Biochemist: The target is Transfer Agent, from Hyphomicrobiales: MANKYRGEIDAKFDGRTYTLCLTLGALAELESAFEVDNLLDLTERFRQGSFRADDMIRILGAGLRGGGHCLSNDDVAEIRADGGITGIATCVSELLNATFASDEVIIPPQNAPESAPINQ

The starting minibinder is: DEREERERRREELMELIRRAEEIVEELQERKEAAENKADDDDGREALMLQIQLQFAQAALKYFRALFDSA

Structure prediction before any mutation:
Amino acid sequence: MANKYRGEIDAKFDGRTYTLCLTLGALAELESAFEVDNLLDLTERFRQGSFRADDMIRILGAGLRGGGHCLSNDDVAEIRADGGITGIATCVSELLNATFASDEVIIPPQNAPESAPINQ
Amino acid sequence: DEREERERRREELMELIRRAEEIVEELQERKEAAENKADDDDGREALMLQIQLQFAQAALKYFRALFDSA
Repeated sequence: MANKYRGEIDAKFDGRTYTLCLTLGALAELESAFEVDNLLDLTERFRQGSFRADDMIRILGAGLRGGGHCLSNDDVAEIRADGGITGIATCVSELLNATFASDEVIIPPQNAPESAPINQ
Repeated sequence: DEREERERRREELMELIRRAEEIVEELQERKEAAENKADDDDGREALMLQIQLQFAQAALKYFRALFDSA
């Protein structure tokens, strides 16, 4: 069952209900997949002119895996959502809203070897 | 030295914040323009821009939180 305090949402695909969550691991997966170091660089990559269906599949897949489901991006590409591509985009937007709308920030892994201490 | 490293980190965070603010502003303008189109995609372009905007806003919040704790 989805816990919105933890950034989870429920979505229904192919008649089944899935829990999605952009965990820290899911966010790290996205940064690795898009070969960027942080969310800003990811955003700049999308801004450059094309945010495509494949990009949404990667985000949706990361969220499904973060929610505990063992689905590959090839499996995710075969998902049929009510409303087609718009339905998938709405789901992604809701996932991001649940992940980032609170004052609490989910911190993805940094490129540094460990957390940056204030004095070190 | 530690002092110089801290100052570089703070300057890097300030630059990241500036870039994120610029991207947020640009995406907000593009989303608004897409919402005003009499286009046949029923707001699909605006929805895609909203997703991009959400990432930029998240990055901005993250960098501001790091800067405030630095």

Structural biologist: All structures and effects on binding here are predicted by a model, not measured in a laboratory.

Biochemist: What does Q to F at binder position 52 do?

Structural biologist: That mutant scores below the starting design, our reference until something beats it. Q52, on helix 2, rests against the target's F46 and F51. Phenylalanine might seem suited to those rings, but the mutant cannot be placed reliably, so the cause is unclear.

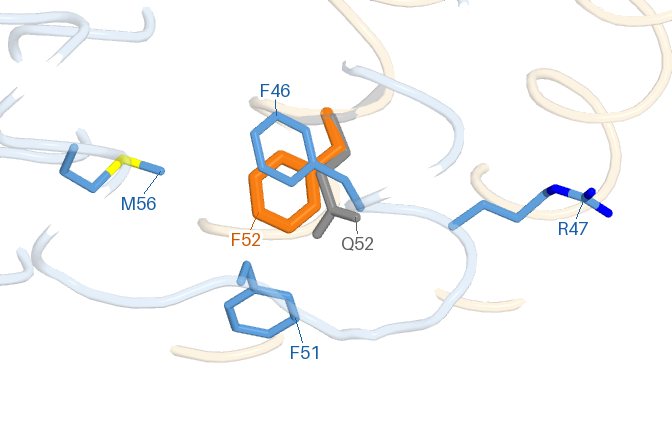
Q to F at position 52, with the old side chain gray, the new one orange and target F46, R47, F51 and M56 blue. In every panel, a dashed line is a polar contact in that particular model; the text follows the consensus of the predictions, so the two can differ.

Biochemist: And E to M at position 2?

Structural biologist: It scores level with the reference and is set aside. E2, on helix 1, only grazes target N119, and methionine finds no lasting partner.

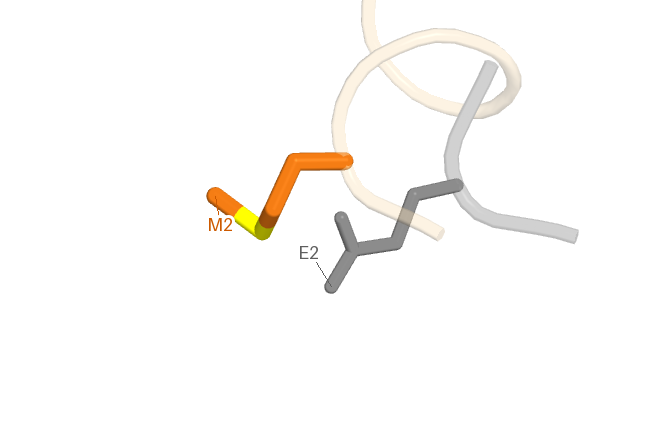
E to M at position 2, with the old binder overlaid on the new pose.

Biochemist: What about L to M at position 47?

Structural biologist: This one scores below the reference. The binder's L47, on helix 2, lies against target A89. Flexible methionine may fit less snugly, though the mutant's placement is uncertain.

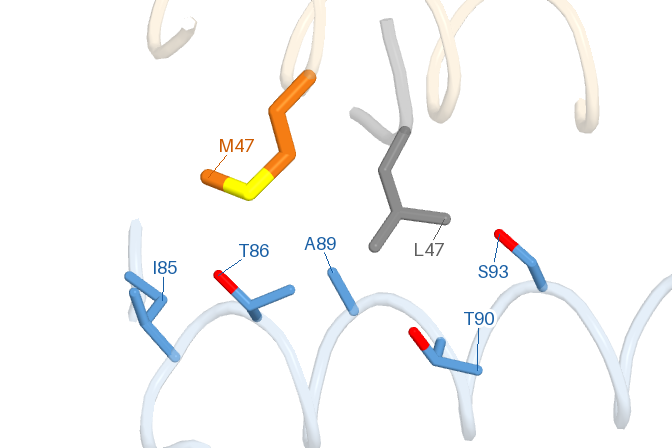
L to M at position 47, near target T86, A89 and T90.

Biochemist: How does E to I at position 2 fare?

Structural biologist: About even with the reference, which stays. Like methionine, isoleucine gives up the glancing touch on target N119, suggesting this position contributes little.

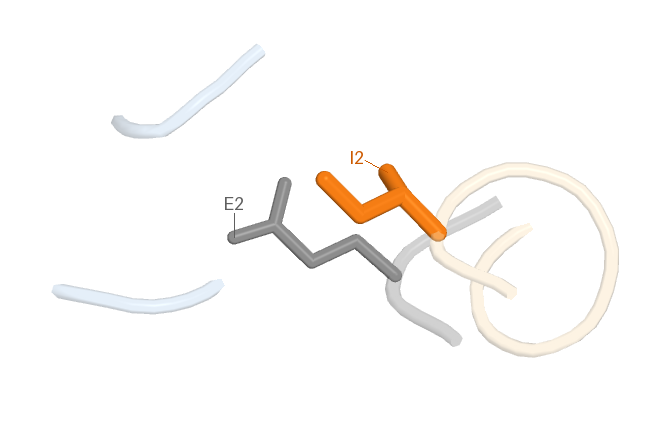
E to I at position 2, with the old binder overlaid on the new pose.

Biochemist: And I to L at position 51?

Structural biologist: The mutant scores far below the reference. The binder's I51, on helix 2, nestles among target F51, A89, V92, S93 and L96. With leucine, no dependable arrangement emerges. The two are the same size, so the position of the branch probably matters.

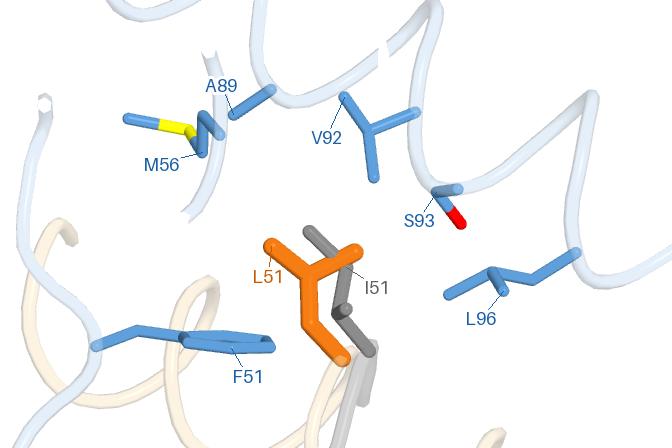
I to L at position 51, among target F51, A89, V92, S93 and L96.

Biochemist: What happens with A to D at position 20?

Structural biologist: It falls far below the reference. A20, on helix 1, brushes target L40. The mutant's placement is unreliable, but a larger, charged group plausibly suits that hydrophobic spot poorly.

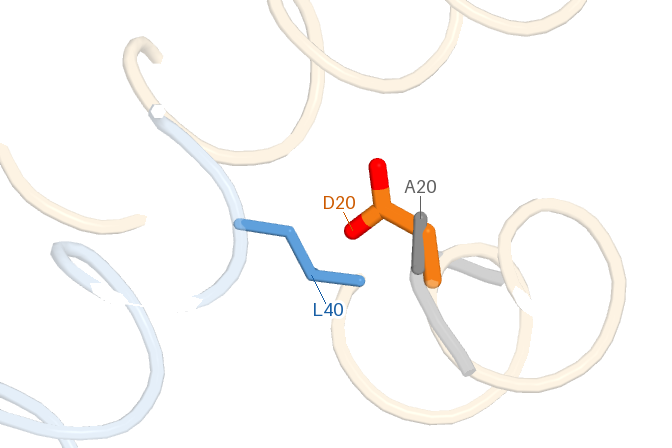
A to D at position 20, overlaid on the earlier pose beside target L40.

Biochemist: And A to I at position 58?

Structural biologist: This mutant scores above the reference and replaces it. Alanine, on helix 2, reaches only target F100, while isoleucine also meets L96 and T99, apparently covering more of a hydrophobic patch. Nearby, binder Q57 and K61 settle against F100, and binder Y62 shifts from target I107 and Q110 to I106.

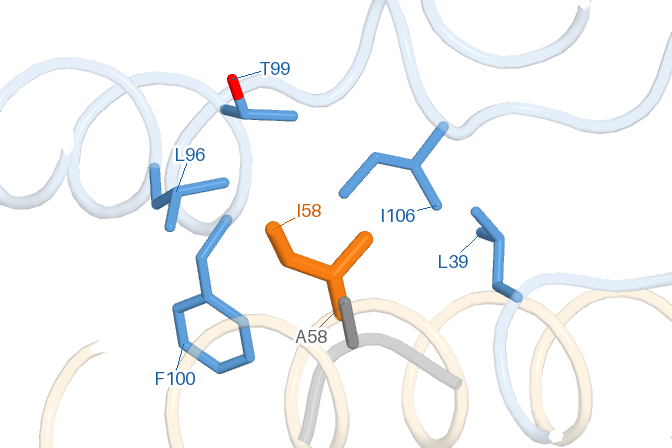
A to I at position 58, near target L96, T99 and F100.

Biochemist: What about Y to R at position 62?

Structural biologist: It scores above the reference and is carried forward with I58. Arginine, on helix 2, keeps tyrosine's contact with target I106 and adds a salt bridge to target E31. A long stem with a positive tip seems suited to this partly hydrophobic, partly acidic site.

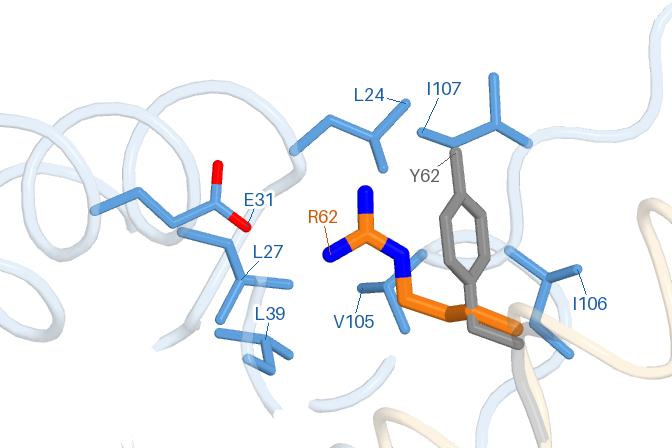
Y to R at position 62, near target E31 and I106.

Biochemist: How about F to L at position 55?

Structural biologist: It scores on a par with the reference, so phenylalanine stays. F55, on helix 2, touches target L30, L42, F46, I59 and L96. Leucine keeps only F46 and L96, a loss of packing with no evident cost in this design.

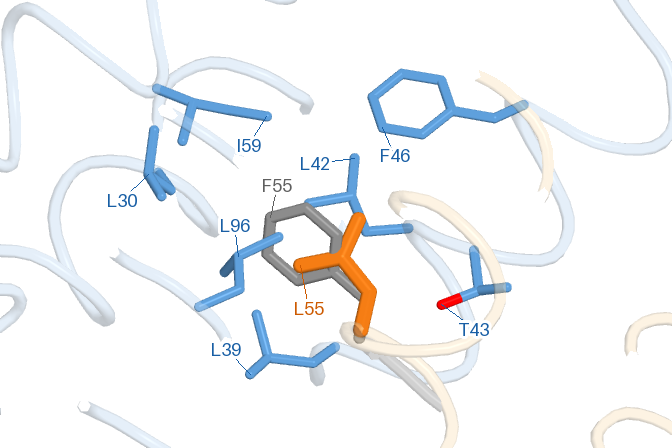
F to L at position 55, among target L30, L42, F46, I59 and L96.

Biochemist: And A to M at position 20?

Structural biologist: That lands far below the reference. Alanine sits against target L40, and the mutant has no trustworthy placement. Since both aspartate and hydrophobic methionine do badly, limited room is the likely problem.

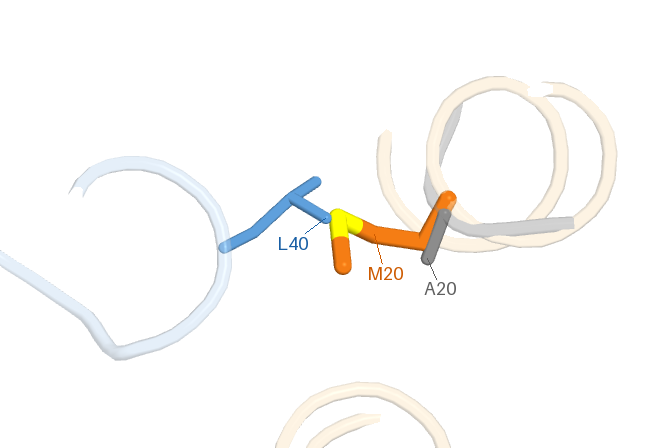
A to M at position 20, overlaid on the earlier pose beside target L40.

Biochemist: What does L to E at position 47 do?

Structural biologist: It scores below the reference. Leucine leans on target A89 and T90. Glutamate keeps A89 and hydrogen bonds to T90, but binder Q50 and I51 lose contacts with target S93. Together with methionine's result, this suggests the site prefers leucine's branched, nonpolar shape.

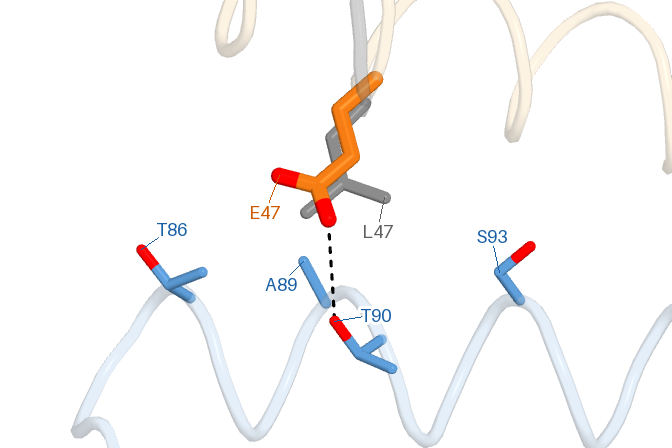
L to E at position 47, near target A89, T90 and S93.

Biochemist: And F to Y at position 55?

Structural biologist: Tyrosine scores far below the reference. The mutant's contacts are uncertain, but its hydroxyl may be hard to bury in the hydrophobic pocket that F55 fills beside target L42, F46 and I59.

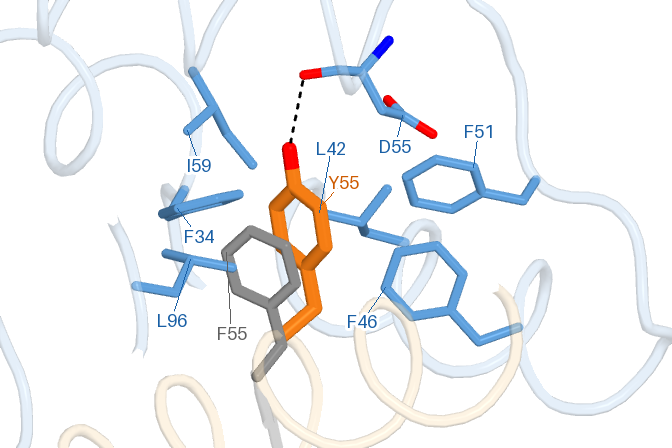
F to Y at position 55, among target L42, F46, I59 and L96.

Biochemist: How does R to E at position 30 fare?

Structural biologist: It scores above the reference and takes its place. The binder's R30, on helix 1, holds a positive charge near target R47, and glutamate turns that probable repulsion into a salt bridge. Binder R19 also gains a salt bridge to target E44, and binder R62 a hydrogen bond to the backbone of target V105.

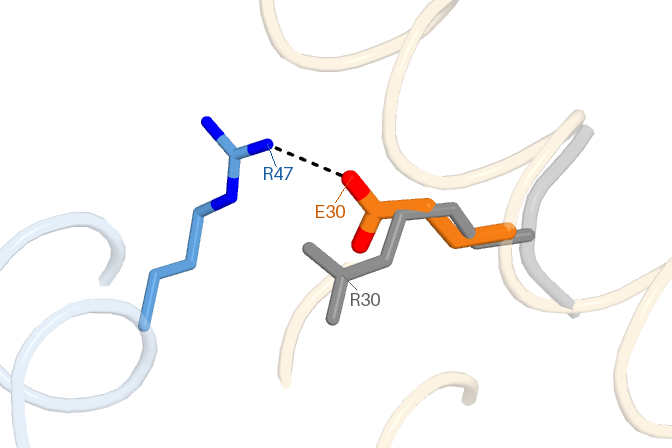
R to E at position 30, beside target R47.

Biochemist: What about Q to F at position 52 in this reference?

Structural biologist: Here it scores about the same, and glutamine stays. Both side chains lie against target F46, R47 and F51, while binder M48 and I51 lose touch with target M56. The contacts don't explain why the earlier penalty disappears.

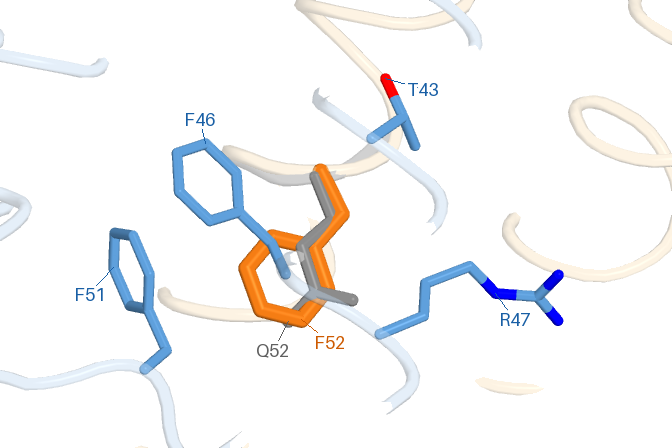
Q to F at position 52, near target F46, R47 and F51.

Biochemist: And F to L at position 55 in this reference?

Structural biologist: Now it scores below. Leucine again keeps only target F46 and L96, and this time binder K61 loses a salt bridge to target D103. The cost of underfilling the pocket seems to depend on the rest of the binder.

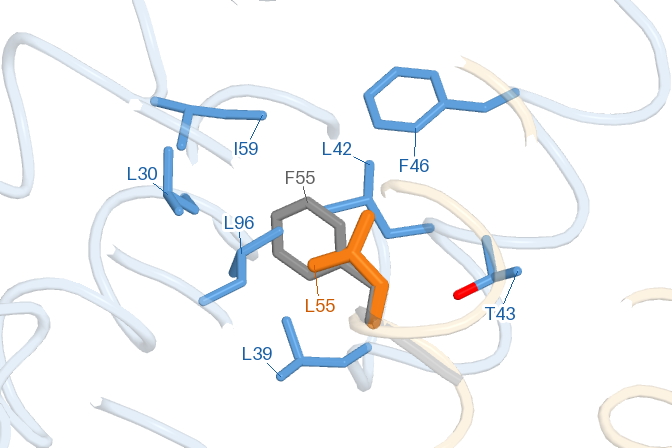
F to L at position 55, among target L30, L42, F46, I59 and L96.

Biochemist: What happens with F to D at position 55?

Structural biologist: The mutant drops far below the reference. No reliable complex emerges, but aspartate would presumably sacrifice the ring's packing and put a charge among hydrophobic side chains.

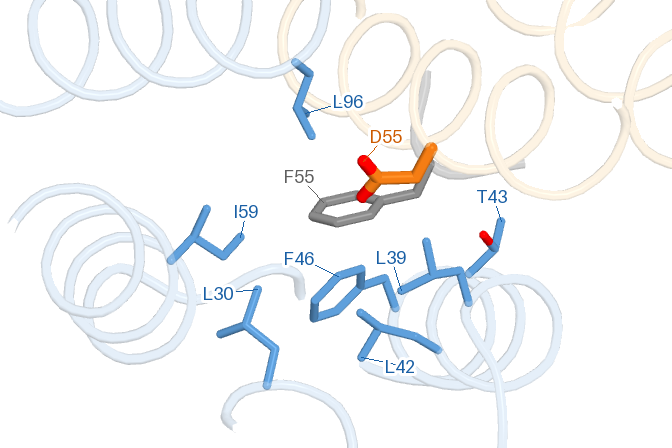
F to D at position 55, overlaid on the earlier pose among target L42, F46, I59 and L96.

Biochemist: And L to Q at position 27?

Structural biologist: Glutamine scores below the reference. Either residue, on helix 1, touches target R47, but the mutant loses contacts elsewhere, including the salt bridge from binder R19 to target E44. Leucine may better suit the nonpolar stem of R47.

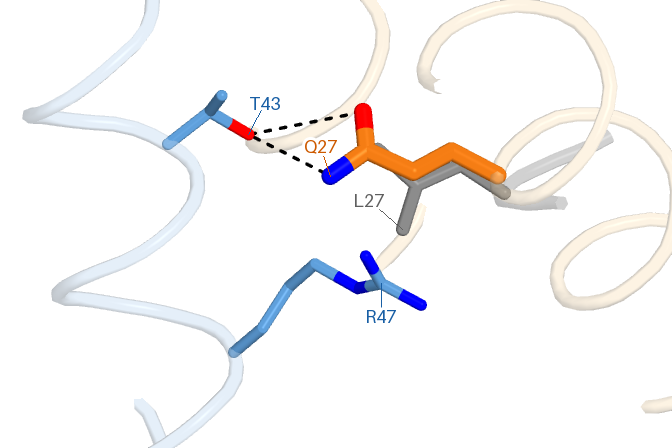
L to Q at position 27, near target T43 and R47.

Biochemist: How about A to D at position 59?

Structural biologist: It comes in below the reference. Alanine, on helix 2, rests on target L39 and L40. Aspartate keeps both, hydrogen bonds to their backbone and reaches target N38, while binder F55 trades target L30 for L39. The new bonds may not repay the cost of taking a charge out of water.

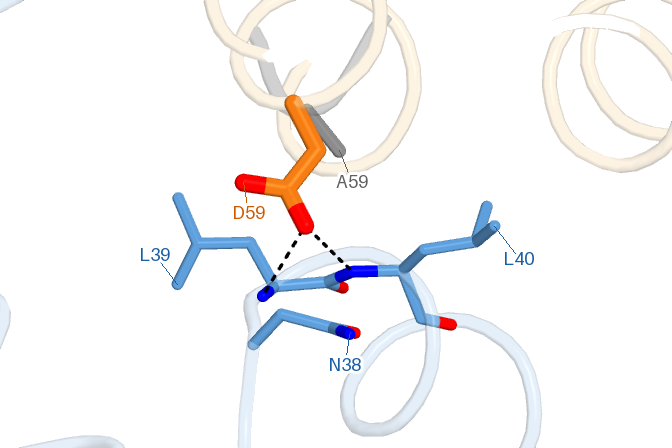
A to D at position 59, near target N38, L39 and L40.

Biochemist: And Q to L at position 50?

Structural biologist: It scores level with the reference and is not kept. Both residues only skim target S93 from helix 2, so their chemistry probably matters little.

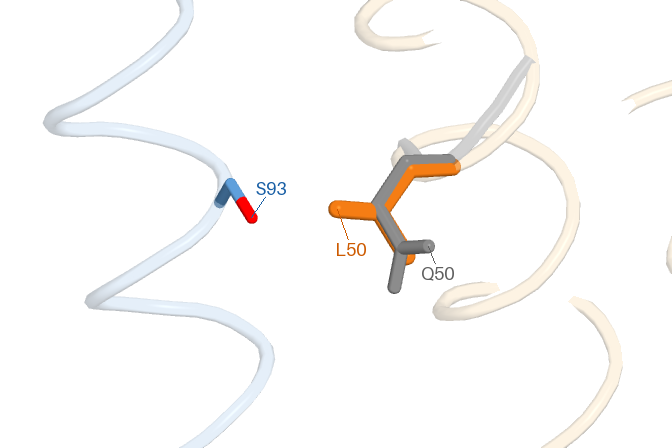
Q to L at position 50, beside target S93.

Biochemist: Which design is best overall?

Structural biologist: The one combining A to I at position 58, Y to R at position 62 and R to E at position 30. It scores far above the start, with a confidently predicted interface: DEREERERRREELMELIRRAEEIVEELQEEKEAAENKADDDDGREALMLQIQLQFAQIALKRFRALFDSA

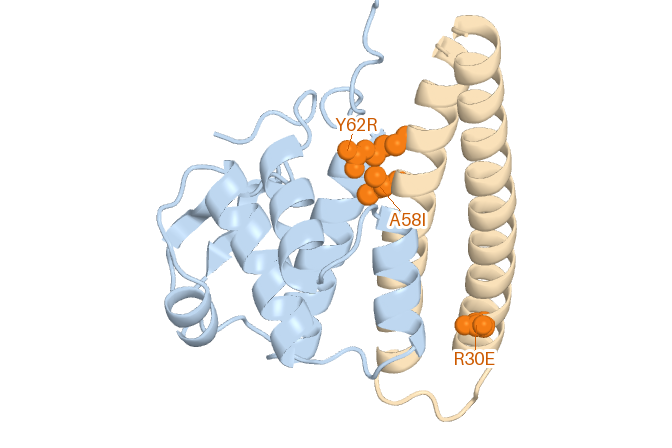
The final complex, with the target pale blue, the binder pale orange and side chains that differ from the start as orange spheres.

Biochemist: So what does this target want from a binder?

Structural biologist: The predictions favor a closely fitted hydrophobic face on helix 2: leucine at 47 against target A89 and T90, isoleucine at 51 by target F51 and V92, phenylalanine at 55 in the pocket around target F46, and isoleucine at 58 against target L96 and F100. Alanine is preferred at 20 and 59, beside target L40.

Around that core, they favor leucine at 27 and glutamate at 30 for target R47, and arginine at 62. In the final model that arginine meets target L39, I107 and the V105 backbone, so its earlier salt bridge may not be its whole contribution.

They argue against extra bulk at 20, altered branching at 51, a hydroxyl or charge at 55, acidic side chains at 20, 47 or 59, and a positive charge facing target R47.